Biochemist: The target is major sperm protein from Meloidogyne: MAATPVTVNPPSIEVPAAAGNCSLELTNSAAEVACFFKPSKSSPLLNPLLQVRYCFKVKSTDNAHYRVKPVFGFVEAGGAGQLEVTRLAGPPSNDDRLEILFLPVDADTPDPKAPFSAGTSPAFVLDVPLIAQ

The starting binder is a nanobody: AVQLQASGGGFVQPGGSLRLSCAASGFTSSDYTMGWFRQAPGKEREFVSYIIGIFGSAYYEDSVKGRFTISRDNSKNTVYLQMNSLRAEDTATYYCAATRKFVPRSGDYDYWGQGTQVTVSS

Computed backbone of the complex, before any changes:
């Protein structure tokens, strides 16, 4: 069990198969990231540089029955972001997930989509189960 | 004092392999984005690859993608460039460099190592 700098709430999405809407909150835990980059003799504490901003990209294993907004975005250091997940009518399902890919970015990075288009491998991925009943 | 020591160059035939090392001292390499660059005689220095800090995300220039792999050994404070399927066009002096940026451009690198020569010839 590995802790990641960003967490999701709720940890899984449960919606009616006929239709539904659910909000997810992404929380960027600056305290966990700060501990990860704690100062050493060659890396003294620089509070803006120890709190990491991320960009994210959302993928779904079932694009026919789920819509996510936004698909690309930022989660600021110490901040939170919101995703809206919409279930479109379809048969019940419990084997789908969202995959949320994350990359660290600089404070002045203007476009959350560009790092993913460049092909940089993601730093970590969060899986969020999708359950439609 | 901050130092980067590149090593592992040599002579190799086309299709061969080499592994370059970049040993860091005076700082912790996993706190930085570490990059490899190369310069052939009479040409401008060009970007090869970087690896982002402790996160390990890697990015490659198109001509080396699939042939070169950047990696890190934190216990040795060392970054590697594994070069496979070498071609004559890969002949150059290879340099390692370090930056605090996560998404650096070539001008963002603050620390540079001495080069190590790679020669690919039949």
């Amino acid at each position: 069990m590995a802790a990641t700098p960003v967490t999701v709430n709720p940890p899984s999405i449960e919606v009616p198969a006929a239709a539904g809407n659910c909000s997810l909150e992404l929380t960027n835990s600056a305290a966990e990231v700060a501990c990860f980059f704690k100062p050493s003799k060659s890396s003294p504490l620089l509070n803006p540089l120890l709190q990491v901003r991320y960009c994210f990209k959302v993928k779904s294993t079932d694009n026919a029955h789920y819509r996510v907004k936004p698909v690309f975005g930022f989660v600021e250091a110490g901040g939170a972001g919101q995703l809206e997940v919409t279930r479109l009518a379809g048969p019940p399902s419990n084997d789908d997930r969202l995959e949320i890919l994350f990359l660290p970015v600089d404070a002045d990075t203007p476009d959350p989509k560009a790092p993913f288009s460049a092909g940089t491998s993601p730093a970590f991925v969060l899986d969020v189960p999708l359950i439609a009943q | 004092a901050v130092q980067l020591q590149a090593s592992g160059g040599g002579f190799v035939q086309p299709g061969g392999s080499l592994r370059l090392s970049c040993a860091a001292s005076g700082f912790t390499s996993s706190d930085y984005t570490m990059g490899w660059f190369r310069q052939a005689p009479g040409k401008e220095r060009e970007f090869v690859s970087y690896i982002i800090g402790i996160f390990g995300s890697a990015y490659y220039e198109d001509s080396v993608k699939g042939r070169f792999t950047i990696s890190r050994d934190n216990s040795k404070n060392t970054v590697y460039l594994q070069m496979n399927s070498l071609r004559a066009e890969d002949t150059a002096t290879y340099y390692c460099a370090a930056t605090r940026k996560f998404v650096p451009r070539s001008g963002d690198y603050d620390y540079w190592g001495q080069g190590t020569q790679v020669t690919v010839s039949s």

How does it sit on the target?

Structural biologist: Mainly through CDR2 and CDR3. I number each chain sequentially, without an antibody scheme. In CDR2, Ile54 rests on target Phe37, Phe55 on target Tyr54, Pro104 and Ala123, and Tyr59 on target Ala118, while Ser57 and Ala58 hydrogen-bond to the target around Ser121. In CDR3, Lys101, Phe102 and Val103 gather around target Asp106. Asp31 of CDR1 adds a hydrogen bond to target Ser43. All structures and binding effects here come from computation, not measurement.

Biochemist: Would you expect changing the binder's phenylalanine 55 to valine to destabilise the complex?

Structural biologist: Yes, it is likely destabilised. The ring lies against target Tyr54, Pro104 and Ala123, a patch valine is probably too short to span, and the variant cannot be placed reliably. The start remains the parent sequence, which changes only when a variant improves on it.

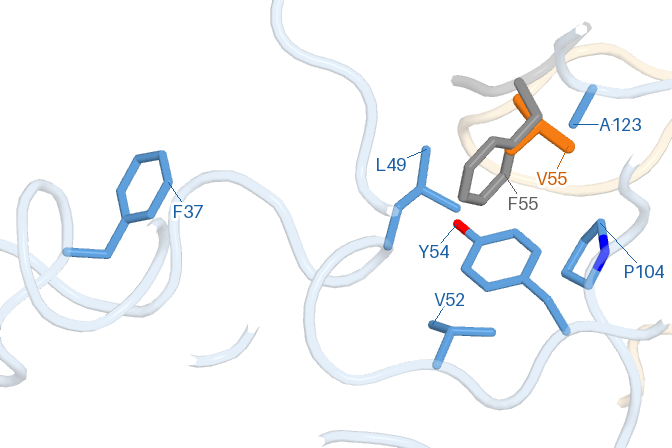
Phenylalanine 55 to valine, with the old side chain gray, the new one orange, and target residues including Tyr54, Pro104 and Ala123 blue. Dashes in these pictures mark polar contacts in a single prediction; the text goes by what most predictions agree on, which may be fewer bonds.

Biochemist: Would isoleucine 54 to phenylalanine with phenylalanine 102 to alanine bind better or worse than the parent sequence?

Structural biologist: Far worse, by prediction, with no dependable pose. Ile54 meets target Phe37, and Phe102 covers target Val52, Pro104, Val105 and Asp106. Losing that ring looks costly, but the two edits cannot be separated here.

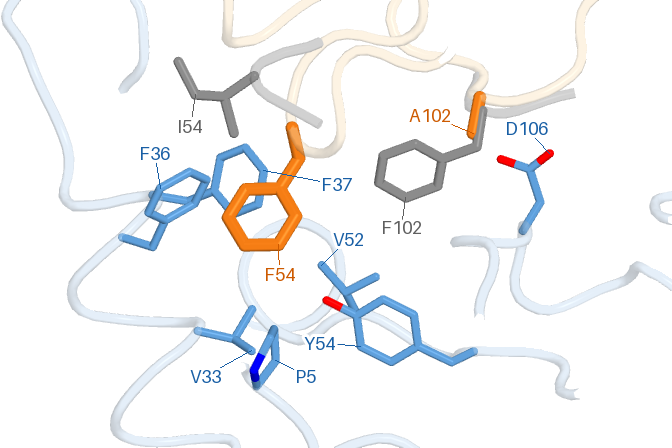
Isoleucine 54 to phenylalanine and phenylalanine 102 to alanine, overlaid on the parent's pose near target Phe37, Val52 and Asp106.

Biochemist: Does valine 103 to lysine make the binder less effective?

Structural biologist: Yes, it is predicted to be much less effective. The backbone of Val103 hydrogen-bonds to target Asp106. A long, charged side chain may unsettle that arrangement, though the variant's position is too uncertain to tell.

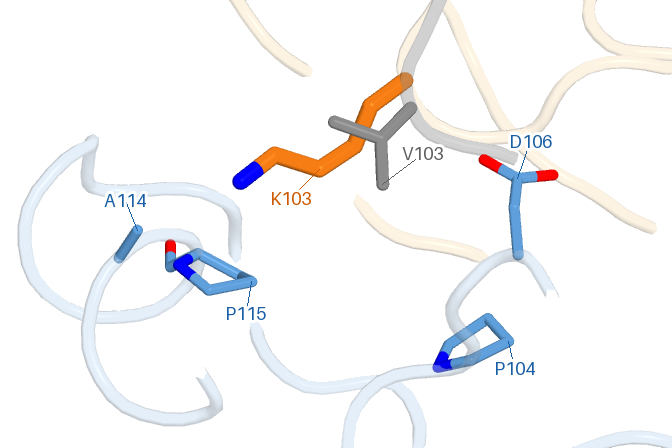
Valine 103 to lysine, overlaid on the parent's pose near target Pro104, Asp106 and Pro115.

Biochemist: In which direction does alanine 58 to glutamate push binding?

Structural biologist: Upward in the prediction, so Glu58 enters the parent sequence. Its backbone keeps the same hydrogen bonds to target Ser121, and binder Tyr50 gains one to target Thr120. The glutamate side chain finds no partner on the target, so the benefit may be indirect.

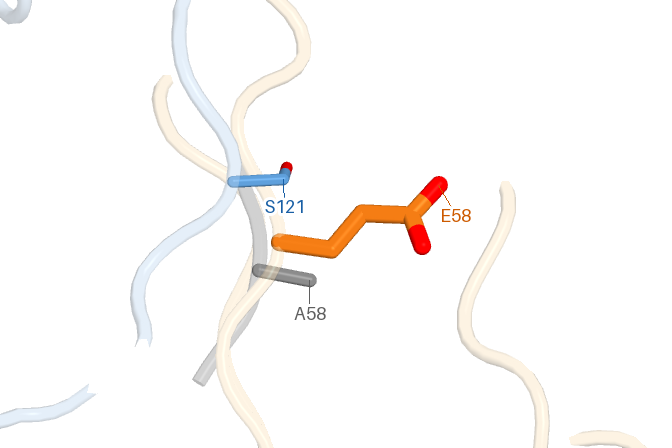
Alanine 58 to glutamate, beside target Ser121.

Biochemist: With arginine 100 to glutamine, is binding increased, decreased or unchanged?

Structural biologist: Essentially unchanged, as computed, so arginine stays. Arg100 only grazes target Asp106 in this parent, and glutamine makes no lasting contact, so there seems little to lose. Binder Phe55 also slips off target Val52, without evident cost.

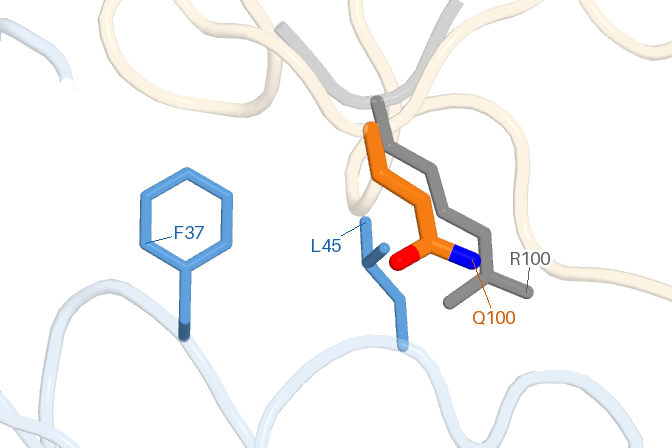
Arginine 100 to glutamine, with target Phe37 and Leu45.

Biochemist: Would you expect phenylalanine 102 to lysine to destabilise the complex?

Structural biologist: Yes, likely severely. Phe102 presses on target Val52, Pro104, Val105 and Asp106, while the variant has no convincing placement. That largely nonpolar surface presumably suits a ring better than a charged amine.

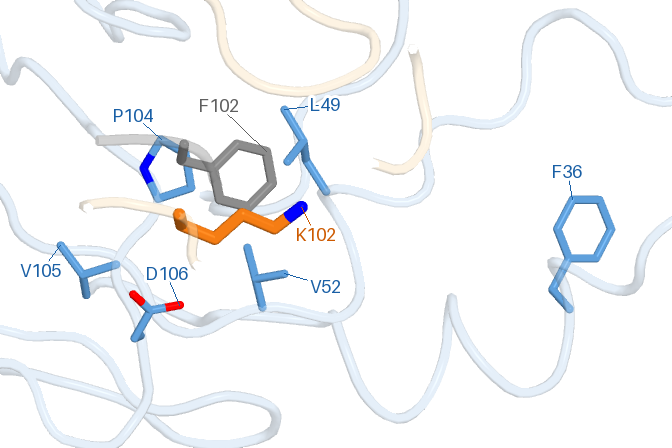
Phenylalanine 102 to lysine, among target Val52, Pro104, Val105 and Asp106.

Biochemist: Would the isoleucine 52 to phenylalanine variant bind better or worse?

Structural biologist: Far worse, the prediction says, and its pose is unresolved. Ile52 merely brushes target Pro104 and Thr120, but light contact need not mean there is room for a ring.

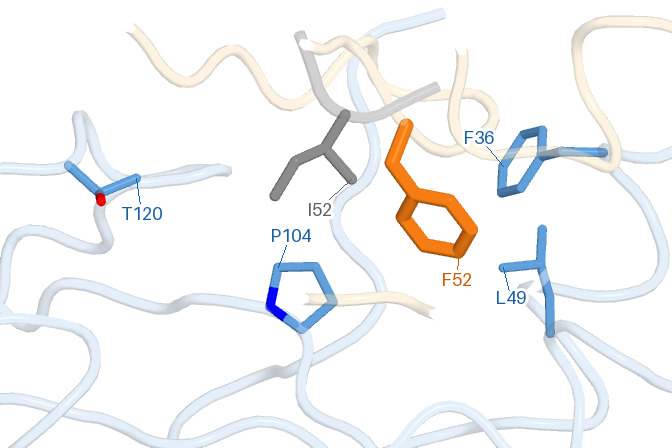
Isoleucine 52 to phenylalanine, near target Pro104 and Thr120.

Biochemist: Does phenylalanine 102 to arginine render the binder less effective?

Structural biologist: Yes, predicted binding falls sharply, leaving no trustworthy pose. Arginine has a flat end but is charged like lysine, and probably cannot replace the ring against target Val52, Pro104 and Val105.

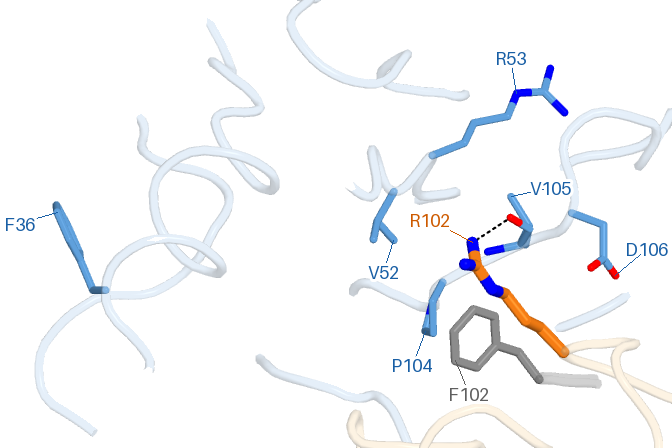
Phenylalanine 102 to arginine, among target Val52, Pro104, Val105 and Asp106.

Biochemist: Which way does tyrosine 59 to methionine move binding?

Structural biologist: Upward, as modelled, and Met59 is carried forward. Both side chains lie on target Ala118 and Thr120, and binder Tyr50 now settles against that threonine too. Flexible methionine may fit these small residues more closely than a rigid ring does.

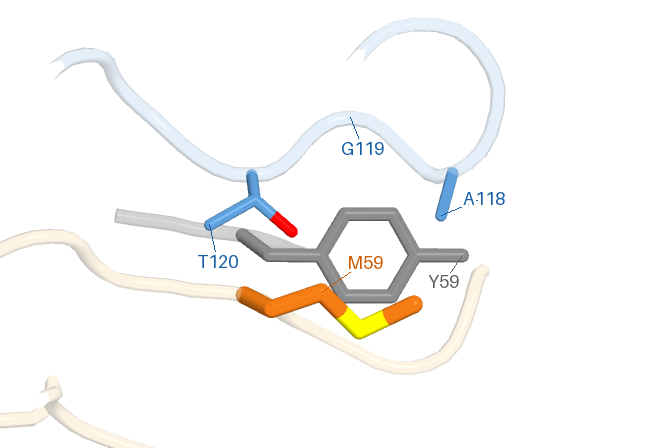
Tyrosine 59 to methionine, against target Ala118, Gly119 and Thr120.

Biochemist: How would you classify binding after tyrosine 50 to phenylalanine together with lysine 101 to serine?

Structural biologist: Increased, by prediction, and both edits join the parent sequence. Without the hydroxyl, Phe50 loses the hydrogen bond to target Thr120 and most of the contact. Position 101 trades packing on target Asp106 and a salt bridge to target Asp108 for a hydrogen bond to Asp106. Binder Ile52 and Val103 gain packing on target Pro104 and Val105 respectively, while binder Phe102 loses its packing on Asp106. The loops may seat better overall, but neither edit can be credited alone.

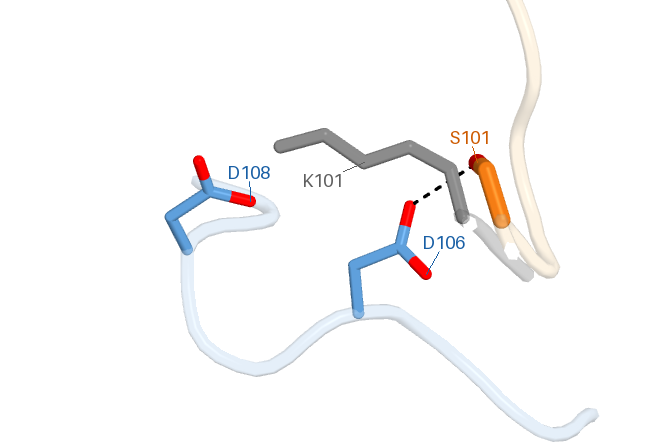
Lysine 101 to serine, beside target Asp106 and Asp108.

Biochemist: Would serine 57 to tyrosine destabilise the complex?

Structural biologist: Yes, likely by a wide margin. Ser57 hydrogen-bonds to the backbone of target Ser121 and Ala123. So close an approach probably leaves no space for tyrosine, and no reliable pose emerges.

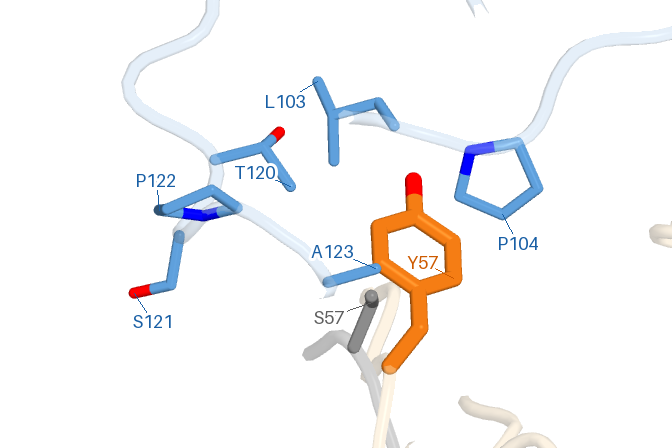
Serine 57 to tyrosine, near target Ser121, Pro122 and Ala123.

Biochemist: Would isoleucine 52 to leucine bind better or worse than the parent sequence?

Structural biologist: Far worse in the prediction. Both isomers rest on target Pro104, so the contacts do not explain it. Isoleucine's branching next to the backbone may help shape CDR2.

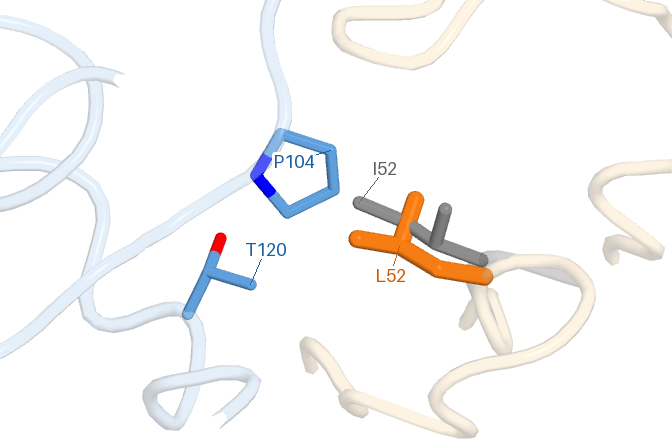
Isoleucine 52 to leucine, near target Pro104 and Thr120.

Biochemist: Does valine 103 to threonine make the binder less effective?

Structural biologist: No, it is expected to be about equally effective, and valine stays. Similar in shape, threonine keeps the contact with target Val105 and hydrogen-bonds to target Asp106 and Thr109. Binder Ile54 and Phe55 also reach target Pro39 and Val33 respectively. The added contacts bring no net gain, perhaps partly because the hydrogen bonds only replace those to water.

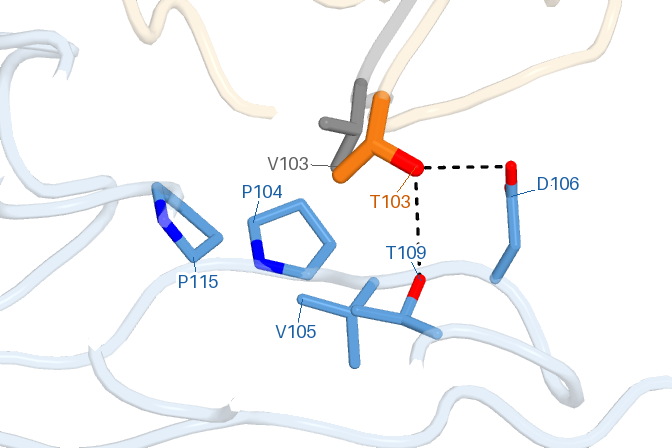
Valine 103 to threonine, with target Val105, Asp106 and Thr109.

Biochemist: In which direction does arginine 100 to tyrosine push binding?

Structural biologist: Downward, as computed. In the current parent sequence, Arg100 leans on target Leu46. Tyrosine gives that up, only skimming target Asp106, and the binder shifts position.

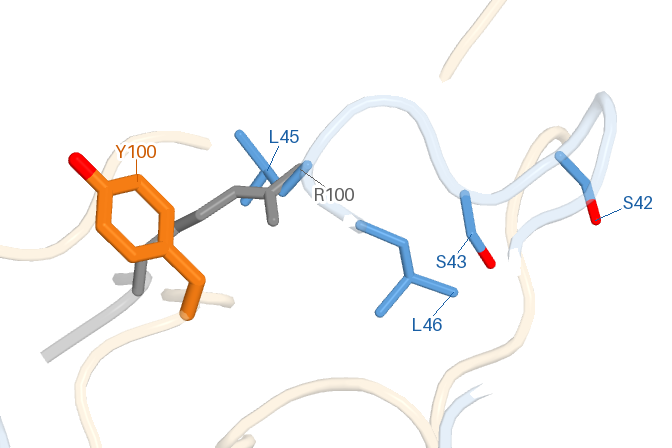
Arginine 100 to tyrosine, near target Ser43, Leu45 and Leu46.

Biochemist: Is binding increased, decreased or unchanged by arginine 100 to serine?

Structural biologist: Predicted binding is decreased. Serine loses target Leu46 and scarcely reaches target Phe36 and Phe37. The pose moves, although binder Phe102 regains its packing on target Asp106. Arginine may matter once it rests on Leu46, which would fit glutamine being harmless in the earlier parent.

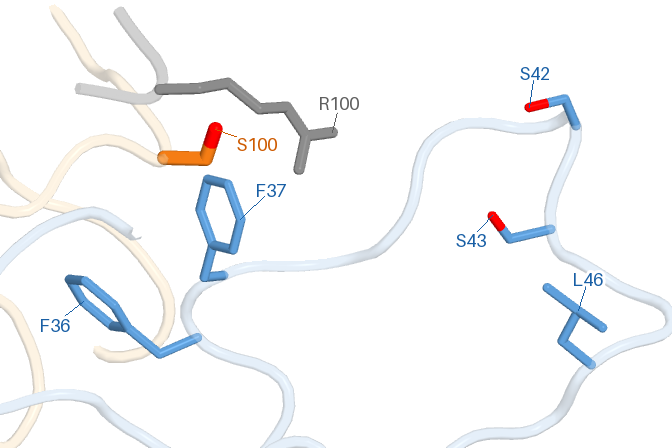
Arginine 100 to serine, near target Phe36, Phe37 and Leu46.

Biochemist: Would you expect isoleucine 52 to phenylalanine plus methionine 59 to leucine to destabilise the complex?

Structural biologist: Yes, it is likely much less stable. Ile52 sits on target Pro104 and Met59 on target Ala118 and Thr120, whereas the variant cannot be positioned with confidence. Phe52 alone fares badly in an earlier parent and could account for this, leaving leucine's effect unknown.

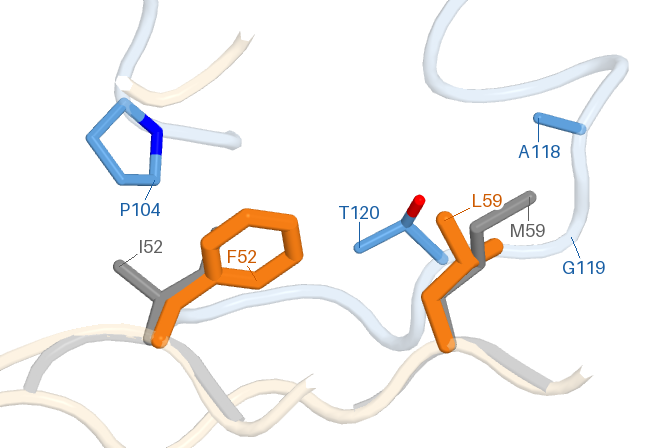
Isoleucine 52 to phenylalanine and methionine 59 to leucine, overlaid on the parent's pose near target Pro104, Ala118 and Thr120.

Biochemist: Would the glutamate 58 to threonine variant bind better or worse?

Structural biologist: Neither; predicted binding is about the same, so glutamate remains. Threonine preserves the backbone hydrogen bonds to target Ser121 and adds one from its side chain. Alanine makes those backbone bonds too, so they do not explain its poorer showing.

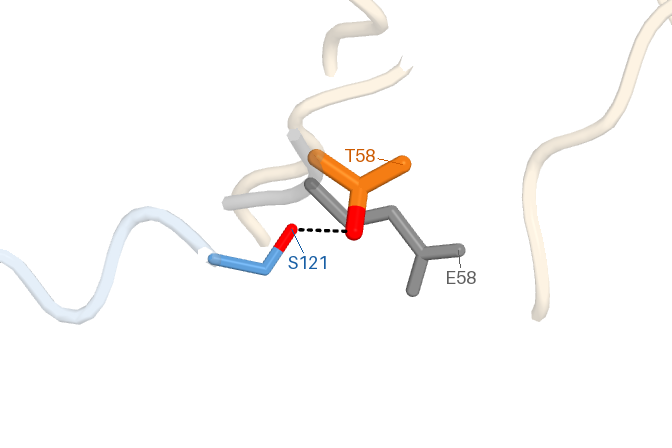
Glutamate 58 to threonine, beside target Ser121.

Biochemist: Does methionine 59 to valine render the binder less effective?

Structural biologist: Yes, far less effective by prediction, with no settled pose. Methionine and tyrosine both reach target Ala118 and Thr120, and short, branched valine probably cannot.

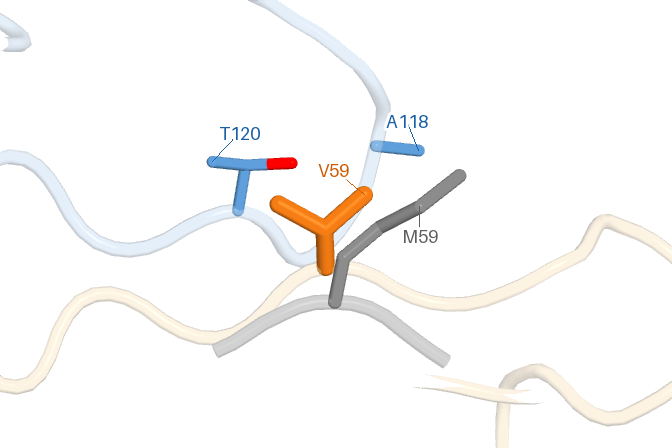
Methionine 59 to valine, near target Ala118 and Thr120.

Biochemist: Which design ranks best overall?

Structural biologist: The one combining tyrosine 50 to phenylalanine, alanine 58 to glutamate, tyrosine 59 to methionine and lysine 101 to serine. It is predicted to bind far better than the start, with moderate confidence in the modelled interface.

Its sequence is: AVQLQASGGGFVQPGGSLRLSCAASGFTSSDYTMGWFRQAPGKEREFVSFIIGIFGSEMYEDSVKGRFTISRDNSKNTVYLQMNSLRAEDTATYYCAATRSFVPRSGDYDYWGQGTQVTVSS

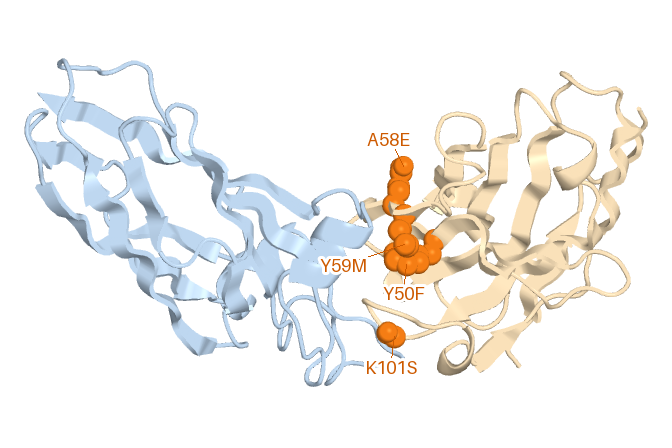
The whole final complex, with the target pale blue, the binder pale orange and the side chains that differ from the start as orange spheres.

Biochemist: What does this target want from a binder?

Structural biologist: The predictions favor nonpolar cover around target Val52 and Pro104, supplied by the binder's Phe55 and Phe102, with Ile52 alongside. They favor small Ser57 against the backbone of target Ser121 and Ala123, glutamate or threonine at binder position 58, and long, flexible Met59 over target Ala118 and Thr120. In CDR3, they favor Arg100 reaching target Leu46, compact valine or threonine at 103, and Ser101 bonding to target Asp106, though that serine is assessed only together with binder Phe50.

They argue against positive charge at binder positions 102 and 103, a bulky ring at 52 or 57, leucine at 52, valine at 55 or 59, and tyrosine or serine at 100. Extra hydrogen bonds alone bring no predicted gain; the fit of each side chain appears to matter more.